A minibinder against N-acetyldiaminobutyrate dehydratase

A tyrosine on one strand of N-acetyldiaminobutyrate dehydratase from Rhodobacterales offers a partner both an aromatic ring to lean on and a hydroxyl to hydrogen-bond with. Here it faces a 92-residue minibinder. All structures and binding effects described come from computational prediction, not laboratory measurement.

Target sequence: MPDTGLSPVTVIDSRFTRKPLPLVRGAGQAFAVLYPENGAEYRTFNVIELTPGDVTRDLSHAEECVYYIESGSGLIRDLSDDAPQDLVEGSMIHIGVGDSYRLEAGDAGMRLIGGCVPVDPALYDLTEEEGSPA

Starting binder: GGIIVYRANITEDGRGRWRVVIRSSRGSELRADDLSAEELMDLIDAIDEVSPALATLVVFHLARVLRRLGRARDIAELFLNYLLRRARRRRQ

That tyrosine is the target's Tyr68. The binder's second helix lies across it, while the binder's first strand pairs with the target's backbone at Met92 and His94. Each candidate makes two substitutions in the parent sequence, the best binder up to that point.

The Ala53Ile and Phe60Leu candidate is predicted to lose affinity. On the second helix, Ile53 reaches the same target valines as alanine, Val66 and Val117, while Leu60 gives up the phenylalanine's packing on the target's Phe45 and only grazes Tyr68. Two hydrogen bonds to the target's Arg43 also disappear. Either substitution could be responsible.

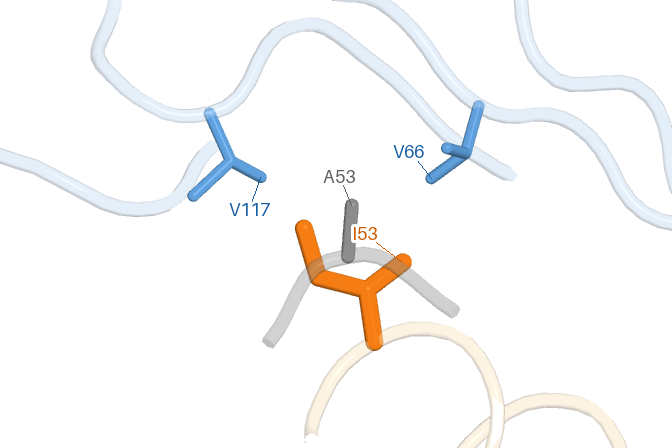
Ala53Ile beside the target's Val66 and Val117, with the old side chain gray, the new one orange and target residues blue. Dashes in these pictures mark polar contacts in a single prediction; only those that persist from model to model count as bonds in the text.

With His61Lys and Leu84Met, predicted binding strength seems far lower than the parent's. The binder's His61 hydrogen-bonds to the target's Tyr68 and packs against it and Met92, whereas flexible lysine scarcely reaches either. Position 84, on the third helix, has no lasting contact before or after, so losing the histidine is the likelier cause.

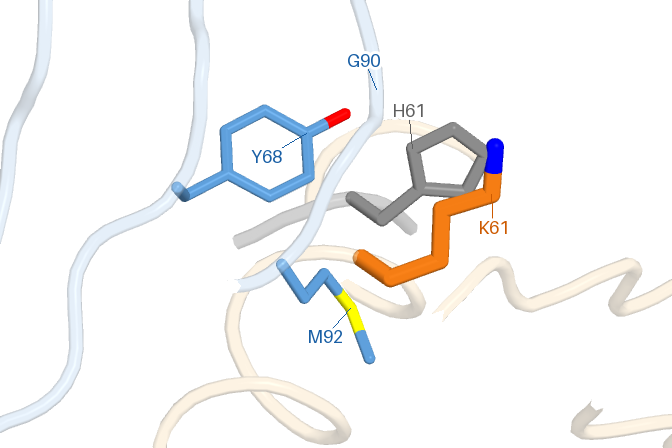
His61Lys near the target's Tyr68, Gly90 and Met92.

Under Val5Ile and Glu77Ala, modelled engagement of the target intensifies. On the binder's strand, Ile5 keeps valine's contacts with the target's Gln85 and Leu87 and adds Ile93. One extra carbon plausibly fills hydrophobic space while retaining the branched shape that suits strands. Position 77 makes no steady contact, though its contribution cannot be excluded. This becomes the parent sequence.

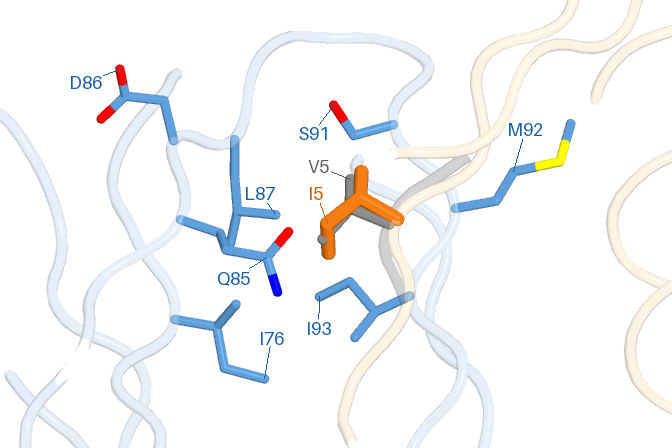
Val5Ile among the target's Gln85, Leu87 and Ile93.

The Arg7Asn and Ala53Tyr candidate looks, in prediction, like a much worse binder. On the strand, Asn7 gains a hydrogen bond to the target's Ser91 but loses Val88. Tyr53 adds contact with the target's Glu64 and a hydrogen bond to the Val117 backbone. However, the salt bridge from binder Asp48 to target Arg43 is lost, so the bulky ring may be unsettling its surroundings.

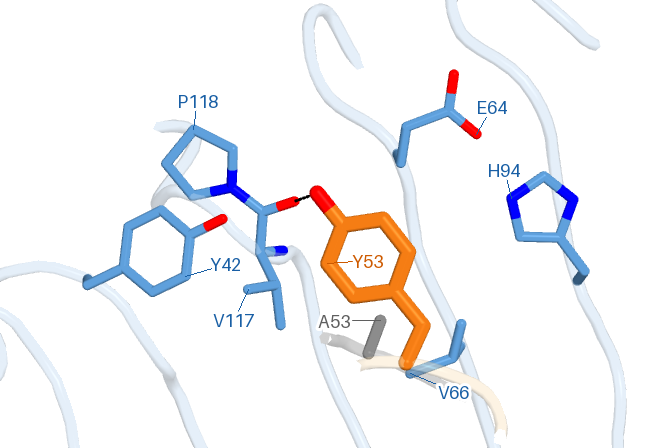
Ala53Tyr with the target's Glu64, Val66 and Val117.

The Ala53Val and Arg68Lys candidate is expected to bind far worse. Val53 finds no new partners, and the binder's shorter Lys68 loses arginine's salt bridge to the target's Glu89. That loss may matter, but all three enlargements of Ala53 accompany setbacks, suggesting limited room there too.

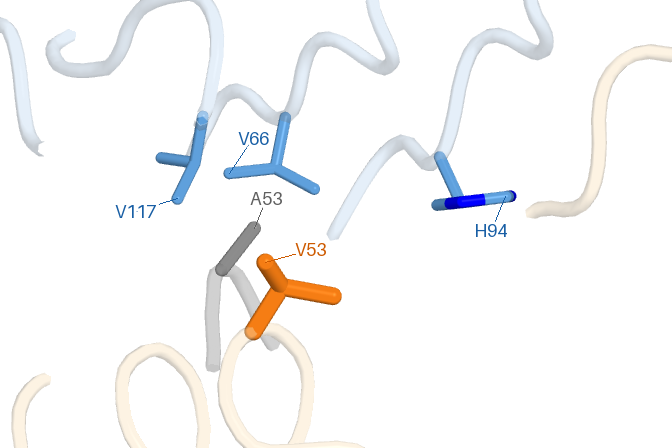
Ala53Val beside the target's Val66, His94 and Val117.

The Arg67Glu and Arg86Pro candidate is predicted to gain affinity. The binder's loop residue Arg86 sits close to the target's Arg43, and proline removes this meeting of positive charges. Neither new residue contacts the target steadily, so relief of repulsion is a reasonable, though unisolated, explanation. Both substitutions are carried forward.

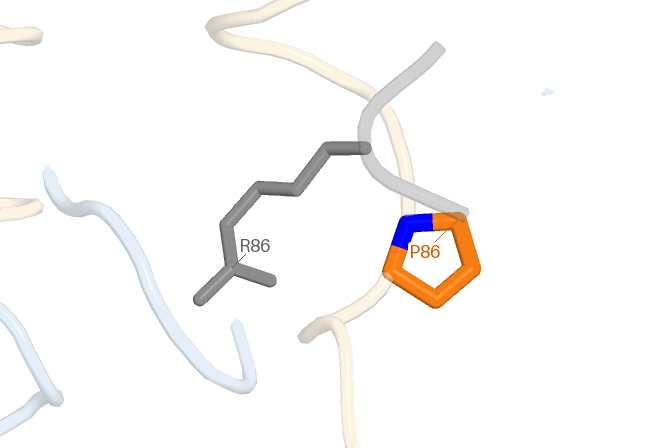
Arg86Pro, with the old binder laid onto the new pose and no target residue close enough to draw.

For Pro52Gln and Leu57Tyr, computed binding strength seems much lower than the parent's. At the second helix, Gln52 adds a hydrogen bond to the target's Tyr42. Tyr57 bonds to the target's Gly90 backbone and packs on Tyr68 and Met92, but abandons Val66 and Tyr67. The new polar contacts apparently cannot replace leucine's fit or proline's rigidity.

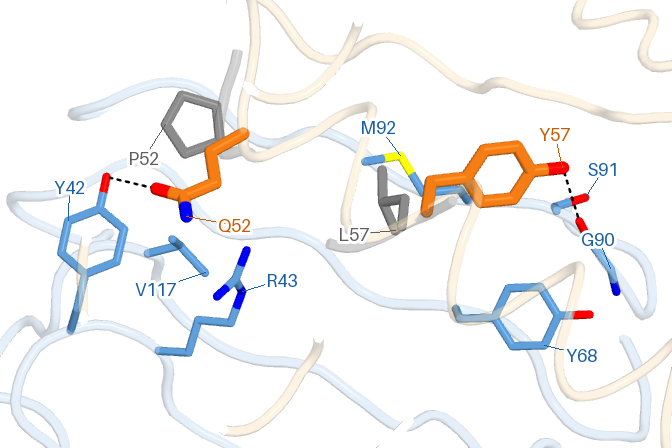
Leu57Tyr and Pro52Gln with the target's Tyr42, Arg43, Tyr68, Gly90 and Met92.

With Ser25Thr and His61Gln, predicted engagement wanes. Loop position 25 only brushes the target's Gln85 in either form, and Gln61 preserves both the hydrogen bond and the packing with the target's Tyr68. The contacts do not explain the decline, although histidine's flat, rigid ring may fit better than either flexible replacement.

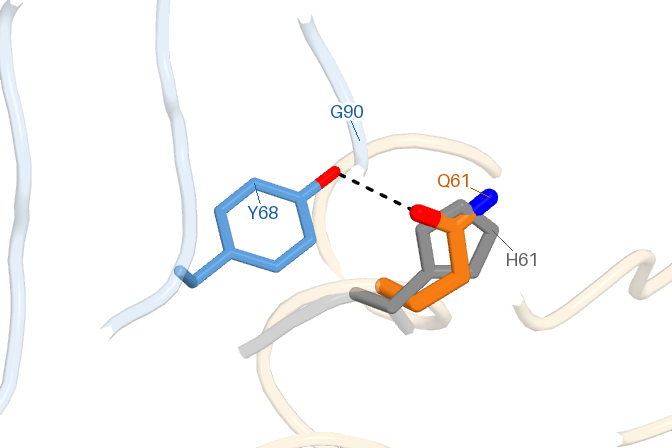
His61Gln next to the target's Tyr68 and Gly90.

The Phe79Ser and Leu80Arg candidate looks neither better nor worse in prediction. Neither third-helix position has a steady contact in this parent, and Arg80 merely skims the target's Leu6, which may explain why such drastic changes register so little. The parent stays.

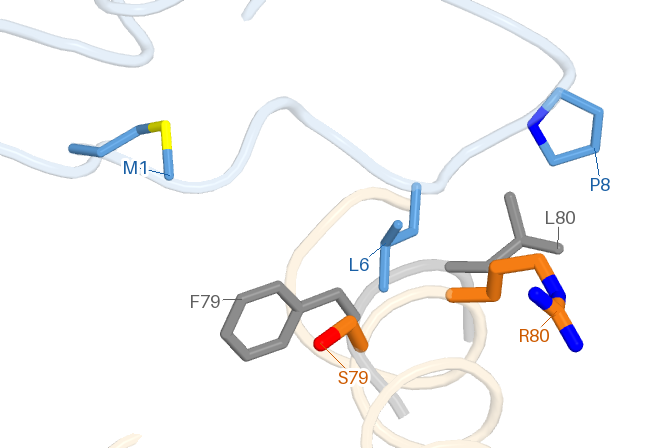
Leu80Arg and Phe79Ser near the target's Met1, Leu6 and Pro8.

The Arg64Lys and Ala76Ile candidate is expected to bind about equally. The binder's Lys64 rests on the target's Tyr68, giving up arginine's salt bridge to Glu89 and hydrogen bond to the Glu70 backbone. On the third helix, position 76 moves from the target's Pro8 to Val11, and Phe79 gains contact with the target's Ile12. Hydrophobic gains may offset polar losses, and the parent is retained.

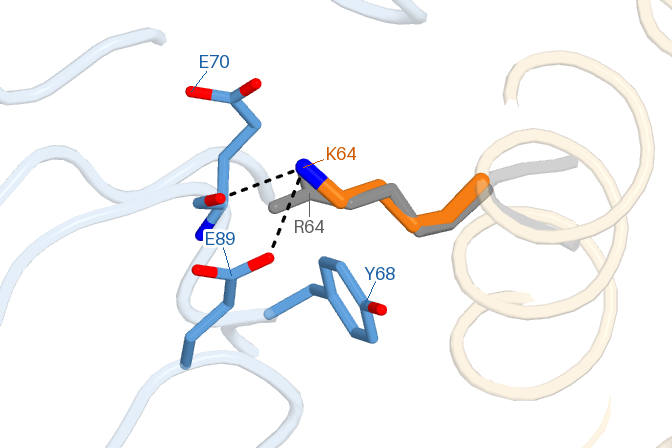
Arg64Lys with the target's Tyr68, Glu70 and Glu89.

The Ala8Tyr and Tyr82Gln candidate is predicted to lose a great deal of affinity. Tyr8 still touches the target's Met92, and Gln82, on the third helix, adds a hydrogen bond to the target's Arg43. Yet binder Tyr6 loses its packing on Met92, and binder His61 its bond to target Tyr68. A large ring on the strand may crowd the centre of the interface.

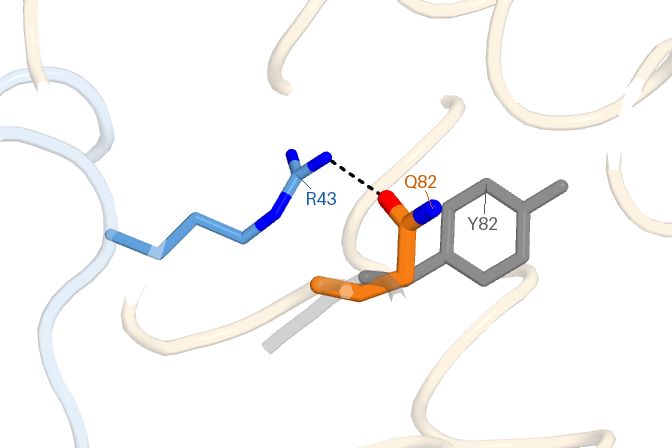
Tyr82Gln beside the target's Arg43.

For Ser25Thr and Leu57Asp, modelled binding strength seems lower than the parent's. Thr25 again remains marginal. Asp57 hydrogen-bonds to the target's Ile93 backbone but loses Tyr67 and places a charge between Val66 and Met92. Together with the tyrosine result, this suggests that the patch prefers a medium-sized aliphatic side chain.

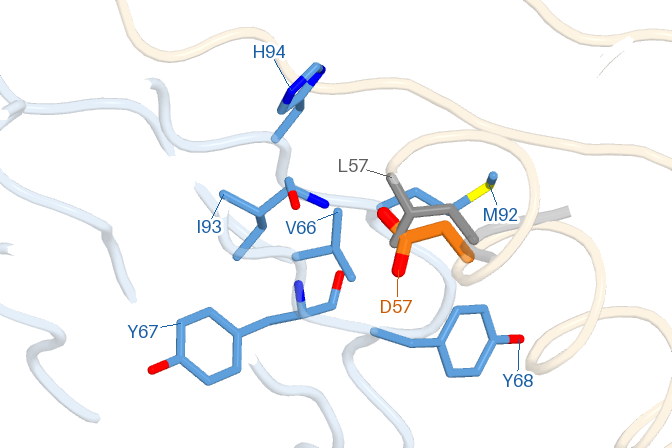
Leu57Asp among the target's Val66, Tyr67, Met92 and Ile93.

With Phe60Leu and Ala63Met, computed engagement intensifies. Leu60 lets go of the target's Ile113 and Gly114 but this time holds Phe45 and Tyr68. One helical turn along, Met63 reaches the target's Pro8, where alanine has no steady contact, and binder Thr56 gains packing on target Arg43 and Phe45. Methionine's reach may drive the gain, while Phe60Leu, also present in the first candidate, appears to depend on context. This becomes the parent sequence.

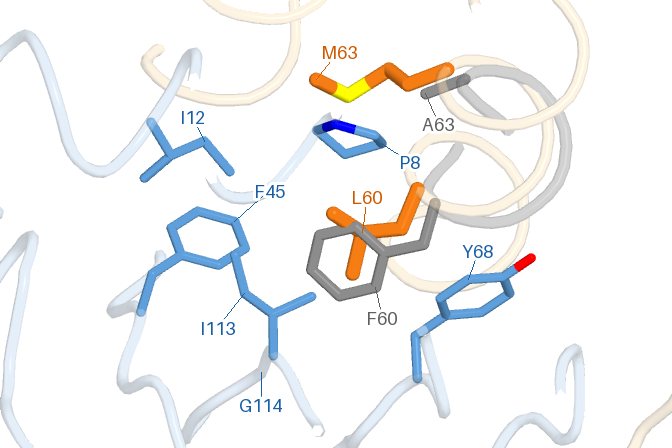
Phe60Leu and Ala63Met with the target's Pro8, Phe45, Tyr68 and Ile113.

The Thr56Asp and Glu67Gln candidate looks like a worse binder in the model. Thr56 hydrogen-bonds to the target's Arg43 and packs on Phe45 and Val66. Aspartate forms a salt bridge with Arg43 but loses both hydrophobic contacts, and binder Asp48 loses its own bridge to that arginine. Gln67 escapes a like charge at the target's Asp3 but leaves Leu6 and Ser7. The pose shifts, suggesting that the lost packing outweighs the better charge matching.

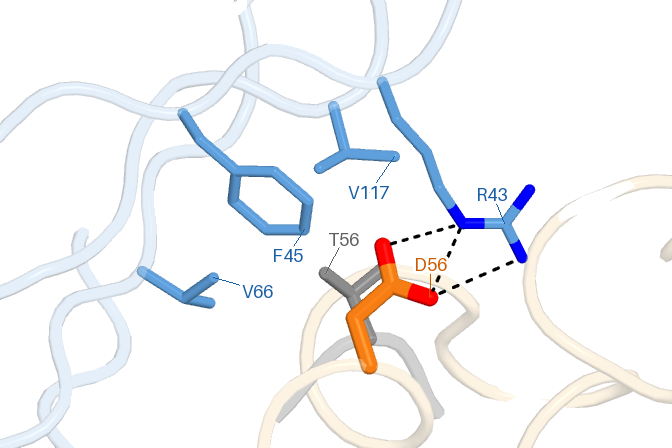
Thr56Asp with the target's Arg43, Phe45, Val66 and Val117.

The Tyr6Arg and Thr56Phe candidate is expected to bind worse. Arg6 maintains the strand pairing and trades packing on the target's His94 for a hydrogen bond. Phe56 lies against the target's Val66, Gly114 and Val117, leaving Arg43 and Phe45. Threonine's hydroxyl and methyl may serve this mixed surface better than either a charge or a ring alone.

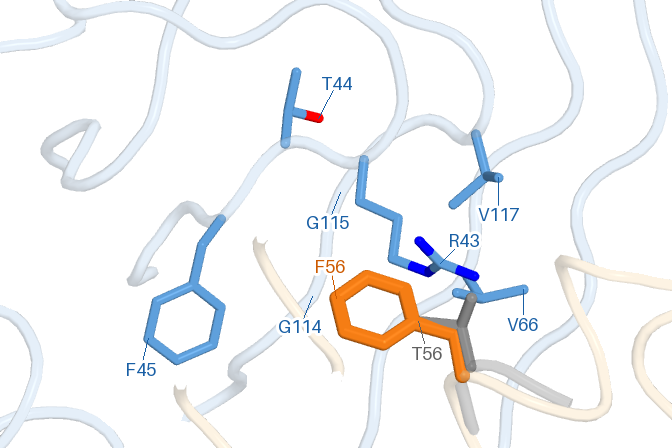
Thr56Phe with the target's Arg43, Phe45, Val66, Gly114 and Val117.

The Leu60Pro and Pro86Ala candidate is predicted to lose affinity heavily. Pro60 loses the target's Phe45 and hardly meets Tyr68, while position 86 is peripheral either way. Proline lacks the backbone hydrogen that a helix needs, so distortion plausibly explains the shifted pose and the packing lost by binder Thr56 and Met63.

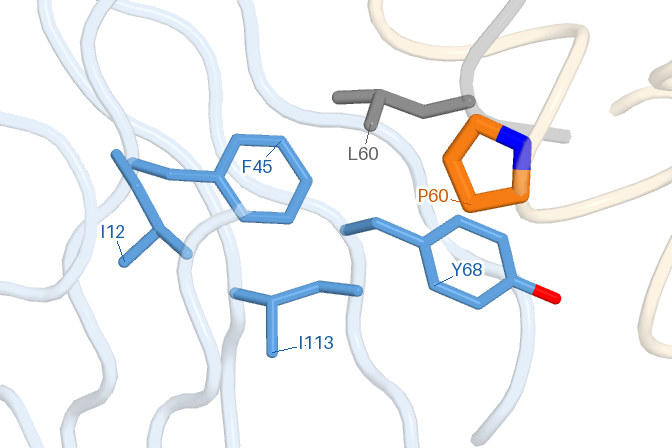
Leu60Pro near the target's Ile12, Phe45, Tyr68 and Ile113.

The best design carries Val5Ile, Phe60Leu, Ala63Met, Arg67Glu, Glu77Ala and Arg86Pro. It is predicted to bind far better than the starting binder, with a confidently modelled interface.

Final binder: GGIIIYRANITEDGRGRWRVVIRSSRGSELRADDLSAEELMDLIDAIDEVSPALATLVVLHLMRVLERLGRARDIAALFLNYLLRPARRRRQ

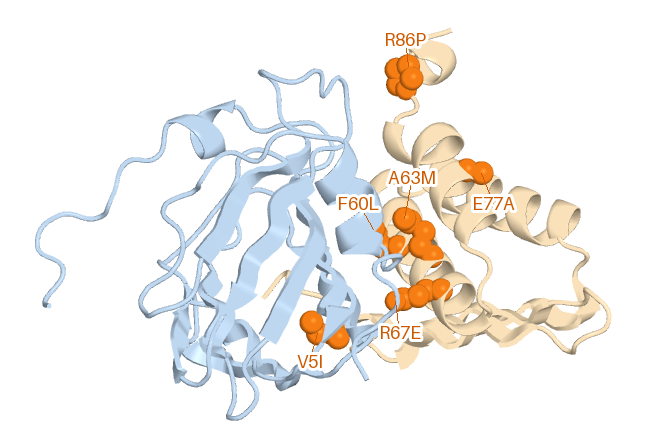
The final complex, with the target pale blue, the binder pale orange and side chains that differ from the start as orange spheres.

The predictions favor a binder strand paired with the target's Met92 and His94, with isoleucine at position 5 reaching target Ile93 and tyrosine at 6. Beside it they favor an unbroken helix with threonine at 56 for the target's Arg43 and Phe45, leucine at 57 for Val66 and Met92, a hydrophobic residue at 60 and histidine at 61 for Tyr68, and methionine at 63 for Pro8. At the rim, binder Asp48 and Arg68 complement target Arg43 and Glu89. Since the substitutions come in pairs, each preference remains an inference. The predictions disfavor bulk at binder positions 8 and 53, a charge or ring at 56 or 57, proline at 60, positive charge beside the target's Arg43, and new hydrogen bonds bought at the cost of existing packing.